Biochemist: The target is the sulfurtransferase TusA from Saezia sanguinis: MLLDTIQVDYELDTRDLPCPVPILATKKKLAQMASGQVLRIRSVDTSSMQAFRGYAKQTGNRLISQEEFGEEFVTVIERR

The starting design is an 80-residue minibinder: SDDDDDLTAEERKRRFARMLWDNFMKSEERYVRREIARAAGGGDDDGADAEISEEEFARLLAAYREEMQPAINEILDDLP

Folding the sequences together gives this model.
Amino acid sequence: MLLDTIQVDYELDTRDLPCPVPILATKKKLAQMASGQVLRIRSVDTSSMQAFRGYAKQTGNRLISQEEFGEEFVTVIERR
Amino acid sequence: SDDDDDLTAEERKRRFARMLWDNFMKSEERYVRREIARAAGGGDDDGADAEISEEEFARLLAAYREEMQPAINEILDDLP
């Protein structure tokens, strides 16, 4: 069983970007993707994670997962 | 949790906009202070913050806010 295997089509590192730039960068990247493609986003704090979750919900993009690895936070979104 | 289910789409959008704006306001001061310290070349000493007048800090913050307003507007304007 490959529960931890997620096929990711694009990656975005937002750890050095101040709010709201991570959301804007995510918006621009998703617009370049085809429906069903998957984006993995790296960020620095829980405020960014809440913003990605809210953005996905408001735009209809599917939130696949959010995980914390030490000081690194990862959000995975599927383009609608 | 259940509160989101009771909200209209317009109310959910307003809540997201308020969260995004609050996150921006919290992060902008921290970002501006870090840029000031970096430009001063003082390393990570606490004294770097004491080298900027309140008036100059307010001006830099206002300039940063004006620079980032289009990004916030773009995010909010594209919400359904």

What does the site look like?

Structural biologist: TusA presents a loop carrying P18, C19 and P20, beside helices bearing V21, I23, L24 and Y55. Charged residues such as D16, K27, D45 and K57 also line the site. Every structure and outcome we discuss is computed, not measured. Each trial mutates the best binder so far, the template.

Biochemist: Binder N23 grazes target C19, S47 and A51, F24 rests on target C19 and P20, and I75 meets target P20, I23, L24 and Y55. Does N23M+F24L+I75E hurt binding?

Structural biologist: Yes, predicted binding suffers badly, and the binder cannot be placed reliably. A charge at 75 probably suits that hydrophobic patch poorly, but the three effects are inseparable.

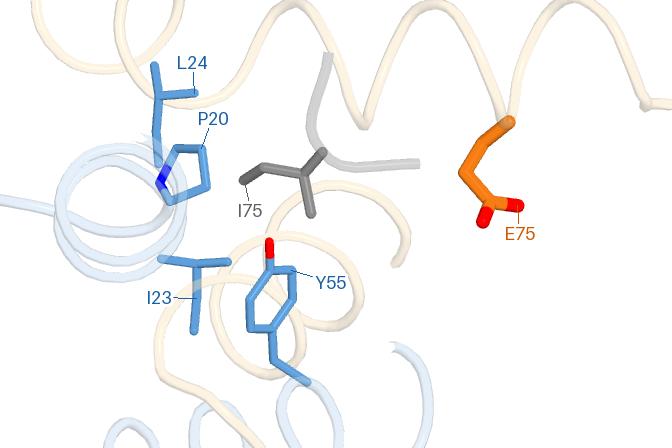
I75E overlaid on the template's pose near target P20, I23, L24 and Y55, with the old side chain gray, the new orange and target residues blue. These views use one predicted model apiece and draw its polar contacts as dashes; the description keeps to bonds found in a majority of the models.

Biochemist: P70, in the binder's third helix, makes no lasting target contact. Would P70G be considered affinity-maturing?

Structural biologist: No, predicted affinity stays flat, so P70 stays. Glycine makes no steady contact either. Binder D78 trades its salt bridge with target K27 for a hydrogen bond to Y55, and some packing is lost elsewhere.

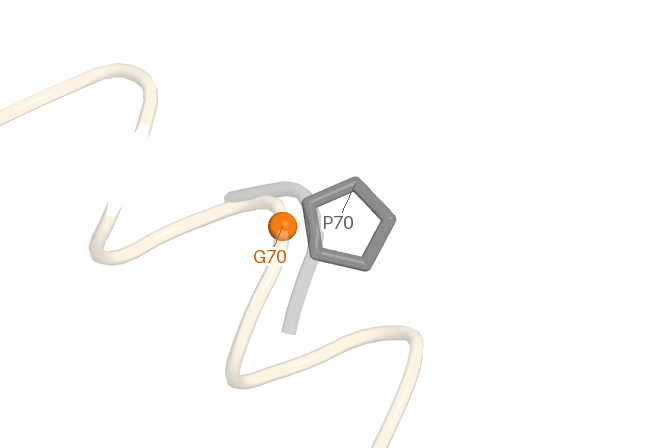
P70G, with no target residue near enough to draw.

Biochemist: In the second helix, F24 covers target C19 and P20, while K26 has no steady partner. In which direction does F24N+K26I push binding?

Structural biologist: Downward, in the prediction. N24 keeps target C19 but loses P20, and I26 finds no partner. Reduced hydrophobic cover is a plausible cause, though neither mutation is isolated.

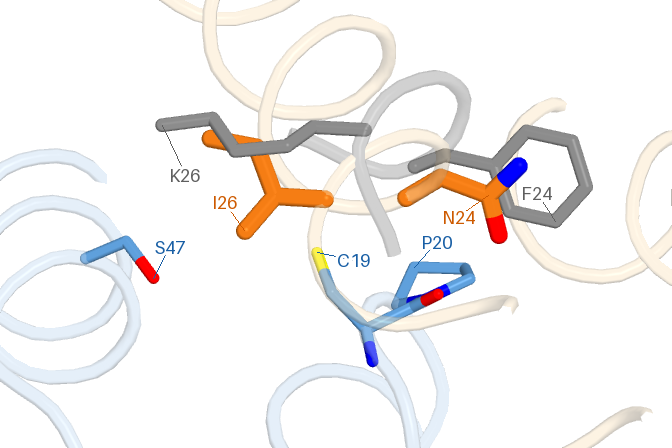
F24N+K26I near target C19, P20 and S47.

Biochemist: Binder L20, in the same helix, brushes target C19, P20 and I23. Any binding benefit from L20E?

Structural biologist: None. It's a large predicted liability, leaving no dependable pose. Glutamate probably pays heavily for shedding water in these nonpolar surroundings.

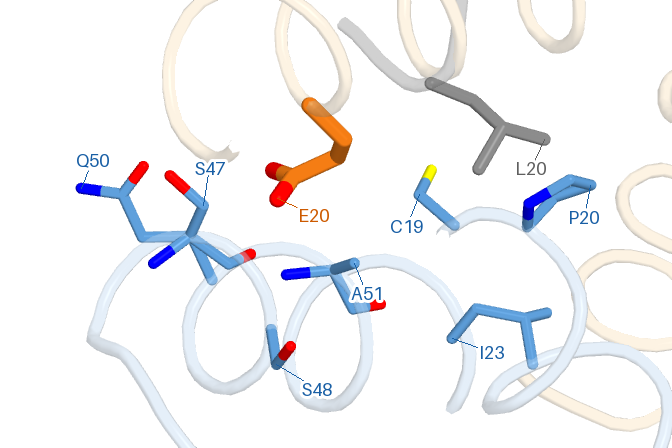
L20E overlaid on the template's pose near target C19, P20, I23 and A51.

Biochemist: Y64, in the third helix, leans on target P18. Would you expect Y64H to destabilise the complex?

Structural biologist: No, the modelled complex is stabilised, and this becomes the template. H64 keeps the contact, and binder M68 now reaches target P18 too. The smaller ring may let methionine settle closer.

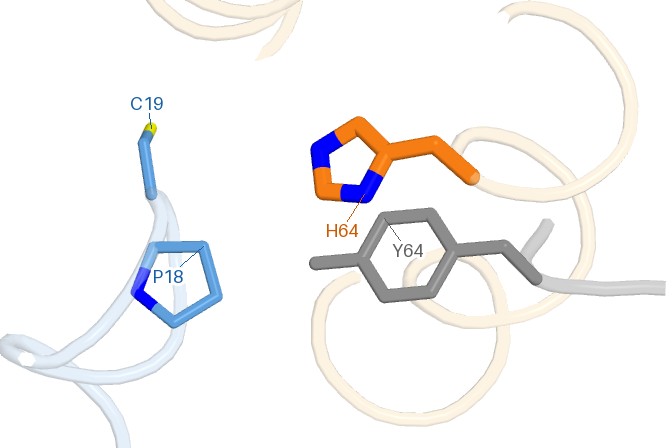
Y64H beside target P18 and C19.

Biochemist: Binder D4 and R12 skim target K57 and Q58 respectively, while E74 lies against target L24 and forms a salt bridge with K27. Does D4E+R12F+E74L hurt binding?

Structural biologist: Yes, predicted binding drops sharply, with no convincing placement. Leucine cannot form that salt bridge, which may matter, but the other mutations could contribute.

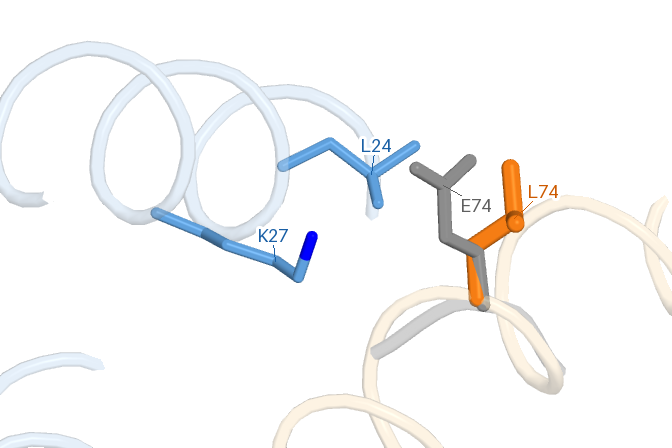
E74L beside target L24 and K27.

Biochemist: A71, in the third helix, just reaches target P20 and L24. Would A71V mature affinity?

Structural biologist: No, computed affinity is about level, so A71 stays. Valine fits against target P20, V21 and L24. However, binder M68 loses target P18, and E74 swaps its salt bridge with target K27 for a backbone hydrogen bond. Gains and losses may cancel.

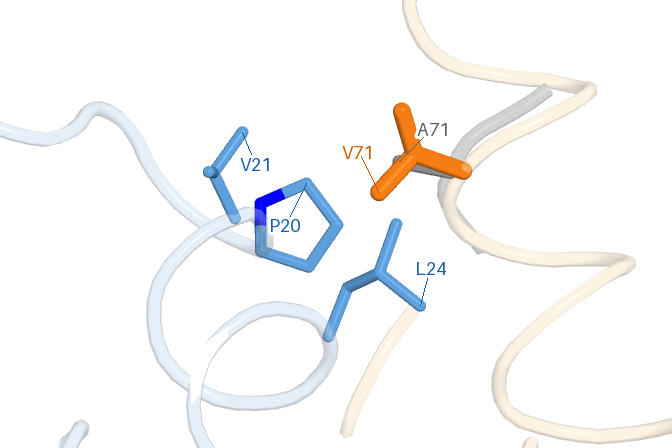
A71V beside target P20, V21 and L24.

Biochemist: Binder S27 grazes target C19, A71 skims target P20 and L24, and I75 sits on target P20, I23, L24 and Y55. Which way does S27V+A71V+I75L push binding?

Structural biologist: Downward, as modelled. V27 packs against target C19 and V71 against P20, V21 and L24, while L75 exchanges target Y55 for K27. Since A71V alone is neutral, suspicion falls on the others or the combination. Isoleucine's shape may fit better.

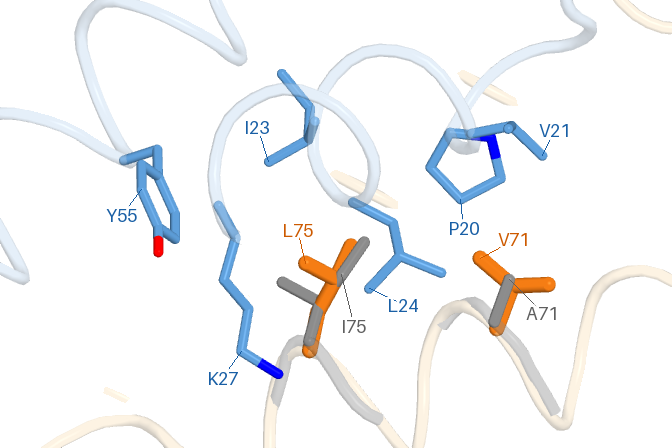
I75L and A71V among target P20, V21, I23, L24, K27 and Y55.

Biochemist: Binder F24 now rests on target C19, and K26 lightly touches target S47. Any binding benefit from F24M+K26R?

Structural biologist: Yes, a predicted benefit, and both enter the template. Their own partners are unchanged, but binder N23 now packs against target C19, and D78 hydrogen-bonds to target Y55. Flexible methionine may ease the fit, though arginine could share the credit.

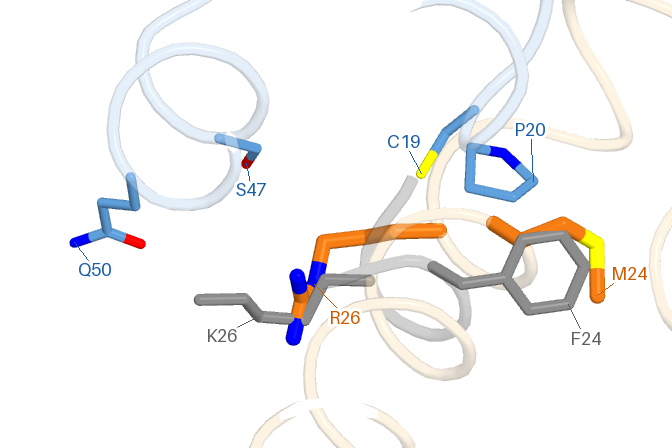
F24M+K26R near target C19, P20, S47 and Q50.

Biochemist: Binder L20 now presses on target P20, and M68 spans target P18, P20 and V21. Would you expect L20W+M68L to destabilise the complex?

Structural biologist: Yes, severe destabilisation is predicted, and no trustworthy pose emerges. Tryptophan may be too bulky here, although this pair alone cannot assign blame.

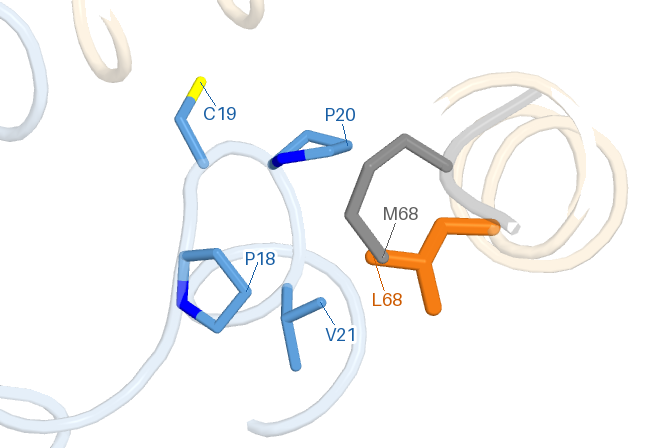
M68L overlaid on the template's pose near target P18, C19, P20 and V21.

Biochemist: Does M68L alone, replacing that methionine over target P18, P20 and V21, hurt binding?

Structural biologist: Yes, predicted binding weakens, though less drastically. L68 keeps both target prolines but loses V21, probably because it is shorter. That suggests L20W adds damage of its own in the pair.

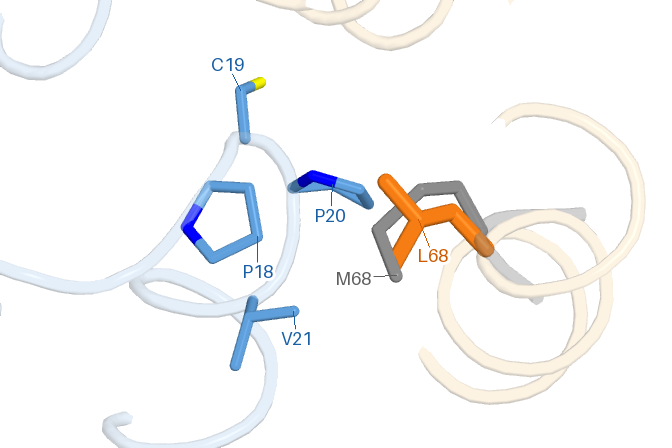
M68L beside target P18, C19, P20 and V21.

Biochemist: D5, in the binder's first helix, brushes target K57. Would D5E count as affinity-maturing?

Structural biologist: No, predicted affinity stays flat, and D5 is retained. E5 has no lasting contact, suggesting that this light touch matters little.

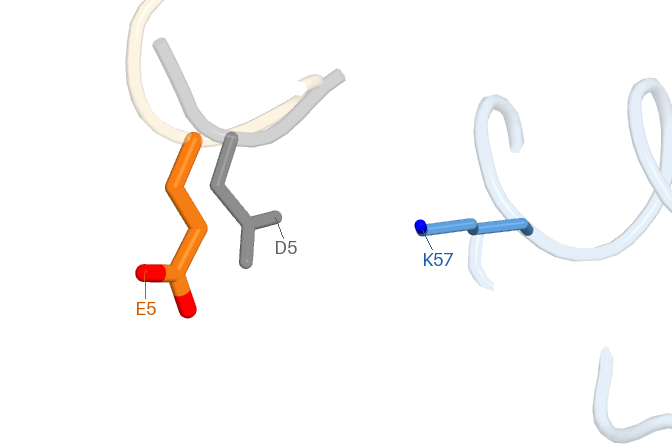
D5E near target K57.

Biochemist: Binder F16 covers target A51, G54 and Y55, I75 meets target P20, I23, L24 and Y55, and the terminal P80 grazes target Q58. In which direction does F16D+I75V+P80V push binding?

Structural biologist: Steeply downward in the prediction, with no reliable pose. Replacing an aromatic ring with a charge while shortening I75 probably strips packing from around target Y55, but the individual costs are unknown.

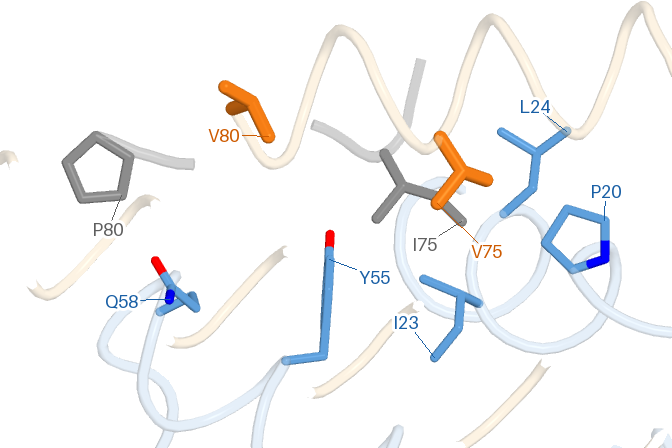
I75V and P80V near target P20, I23, L24, Y55 and Q58.

Biochemist: Binder R15 and E54, in the second and third helices, have no steady target partners, and S27 skims target C19. Any binding benefit from R15K+S27T+E54P?

Structural biologist: Yes, a predicted benefit, and all three join the template. T27 lightly touches target C19, D45 and S47, while K15 and P54 make no lasting contact. Binder N23 trades packing on target C19 for a hydrogen bond to the backbone of S47. That bond may help, but no single mutation can be credited.

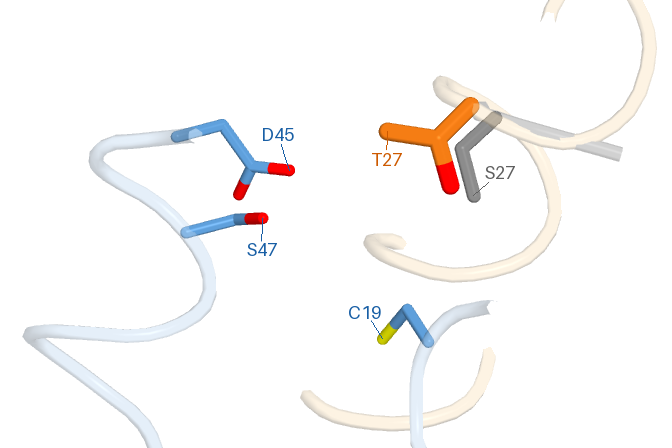
S27T near target C19, D45 and S47.

Biochemist: R30, in the second helix, forms a salt bridge with target D45, and M68 covers target P18, P20 and V21. Would you expect R30Y+M68E to destabilise the complex?

Structural biologist: Yes, the modelled complex is greatly destabilised. Y30 has no steady partner and E68 keeps only target P20, although binder Y31 gains target L17. The lost bridge and the charge on a nonpolar surface probably both cost something.

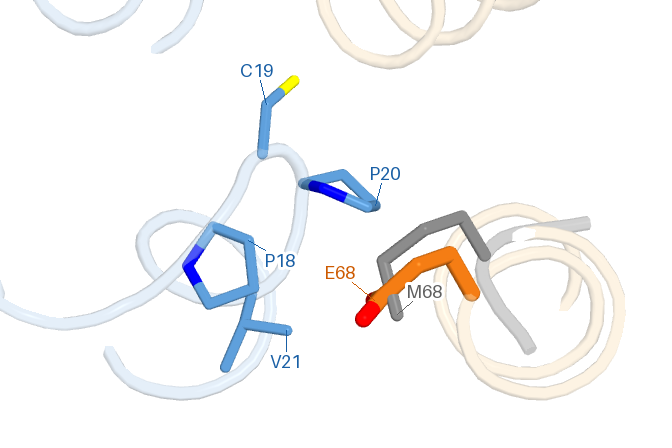
M68E beside target P18, C19, P20 and V21.

Biochemist: Binder S1 brushes target K57, M68 covers that same proline patch, and E74 meets target L24 and pairs with K27. Does S1A+M68E+E74I hurt binding?

Structural biologist: Yes, predicted binding is far worse. A1 loses its contact, E68 only skims target P18 through V21, and I74 keeps target L24 without the salt bridge. Both trials with M68E fare badly, suggesting that charge is unwelcome there, though each also removes a salt bridge.

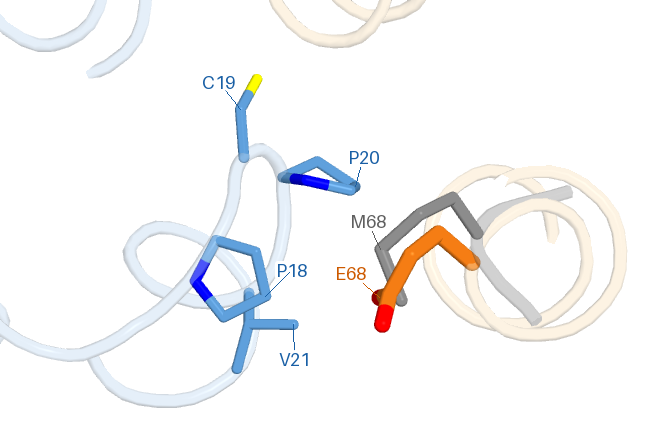
M68E near target P18, C19, P20 and V21.

Biochemist: Which design comes out best?

Structural biologist: The one carrying R15K+F24M+K26R+S27T+E54P+Y64H. It is predicted to bind far better than the start, with a confidently modelled interface: SDDDDDLTAEERKRKFARMLWDNMMRTEERYVRREIARAAGGGDDDGADAEISPEEFARLLAAHREEMQPAINEILDDLP

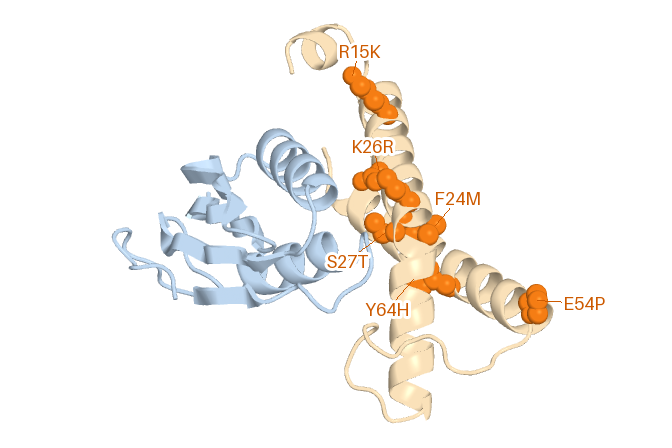
The final complex, with the target pale blue, the binder pale orange and side chains that differ from the start as orange spheres.

Biochemist: So what does this target want from a binder?

Structural biologist: The predictions favor closely fitted hydrophobic side chains around target P18 to L24: leucine at binder position 20, a long, flexible methionine at 68, and isoleucines at 72 and 75. Histidine beats tyrosine at 64, and M24, introduced alongside R26, suits target C19. Binder F16, I75, D78 and L79 surround target Y55.

Polar contacts complete the interface: binder R30 pairs with target D45, R38 with target D16 and E74 with target K27, while N23 bonds to the target backbone at S47. None of these is tested alone.

The predictions favor avoiding charge at binder position 20 and leucine at 68. Less certainly, since the evidence comes from combined mutations, they argue against acids at 16, 68 and 75, extra bulk at 20, asparagine at 24, reshaping I75, and removing the charges at 30 and 74.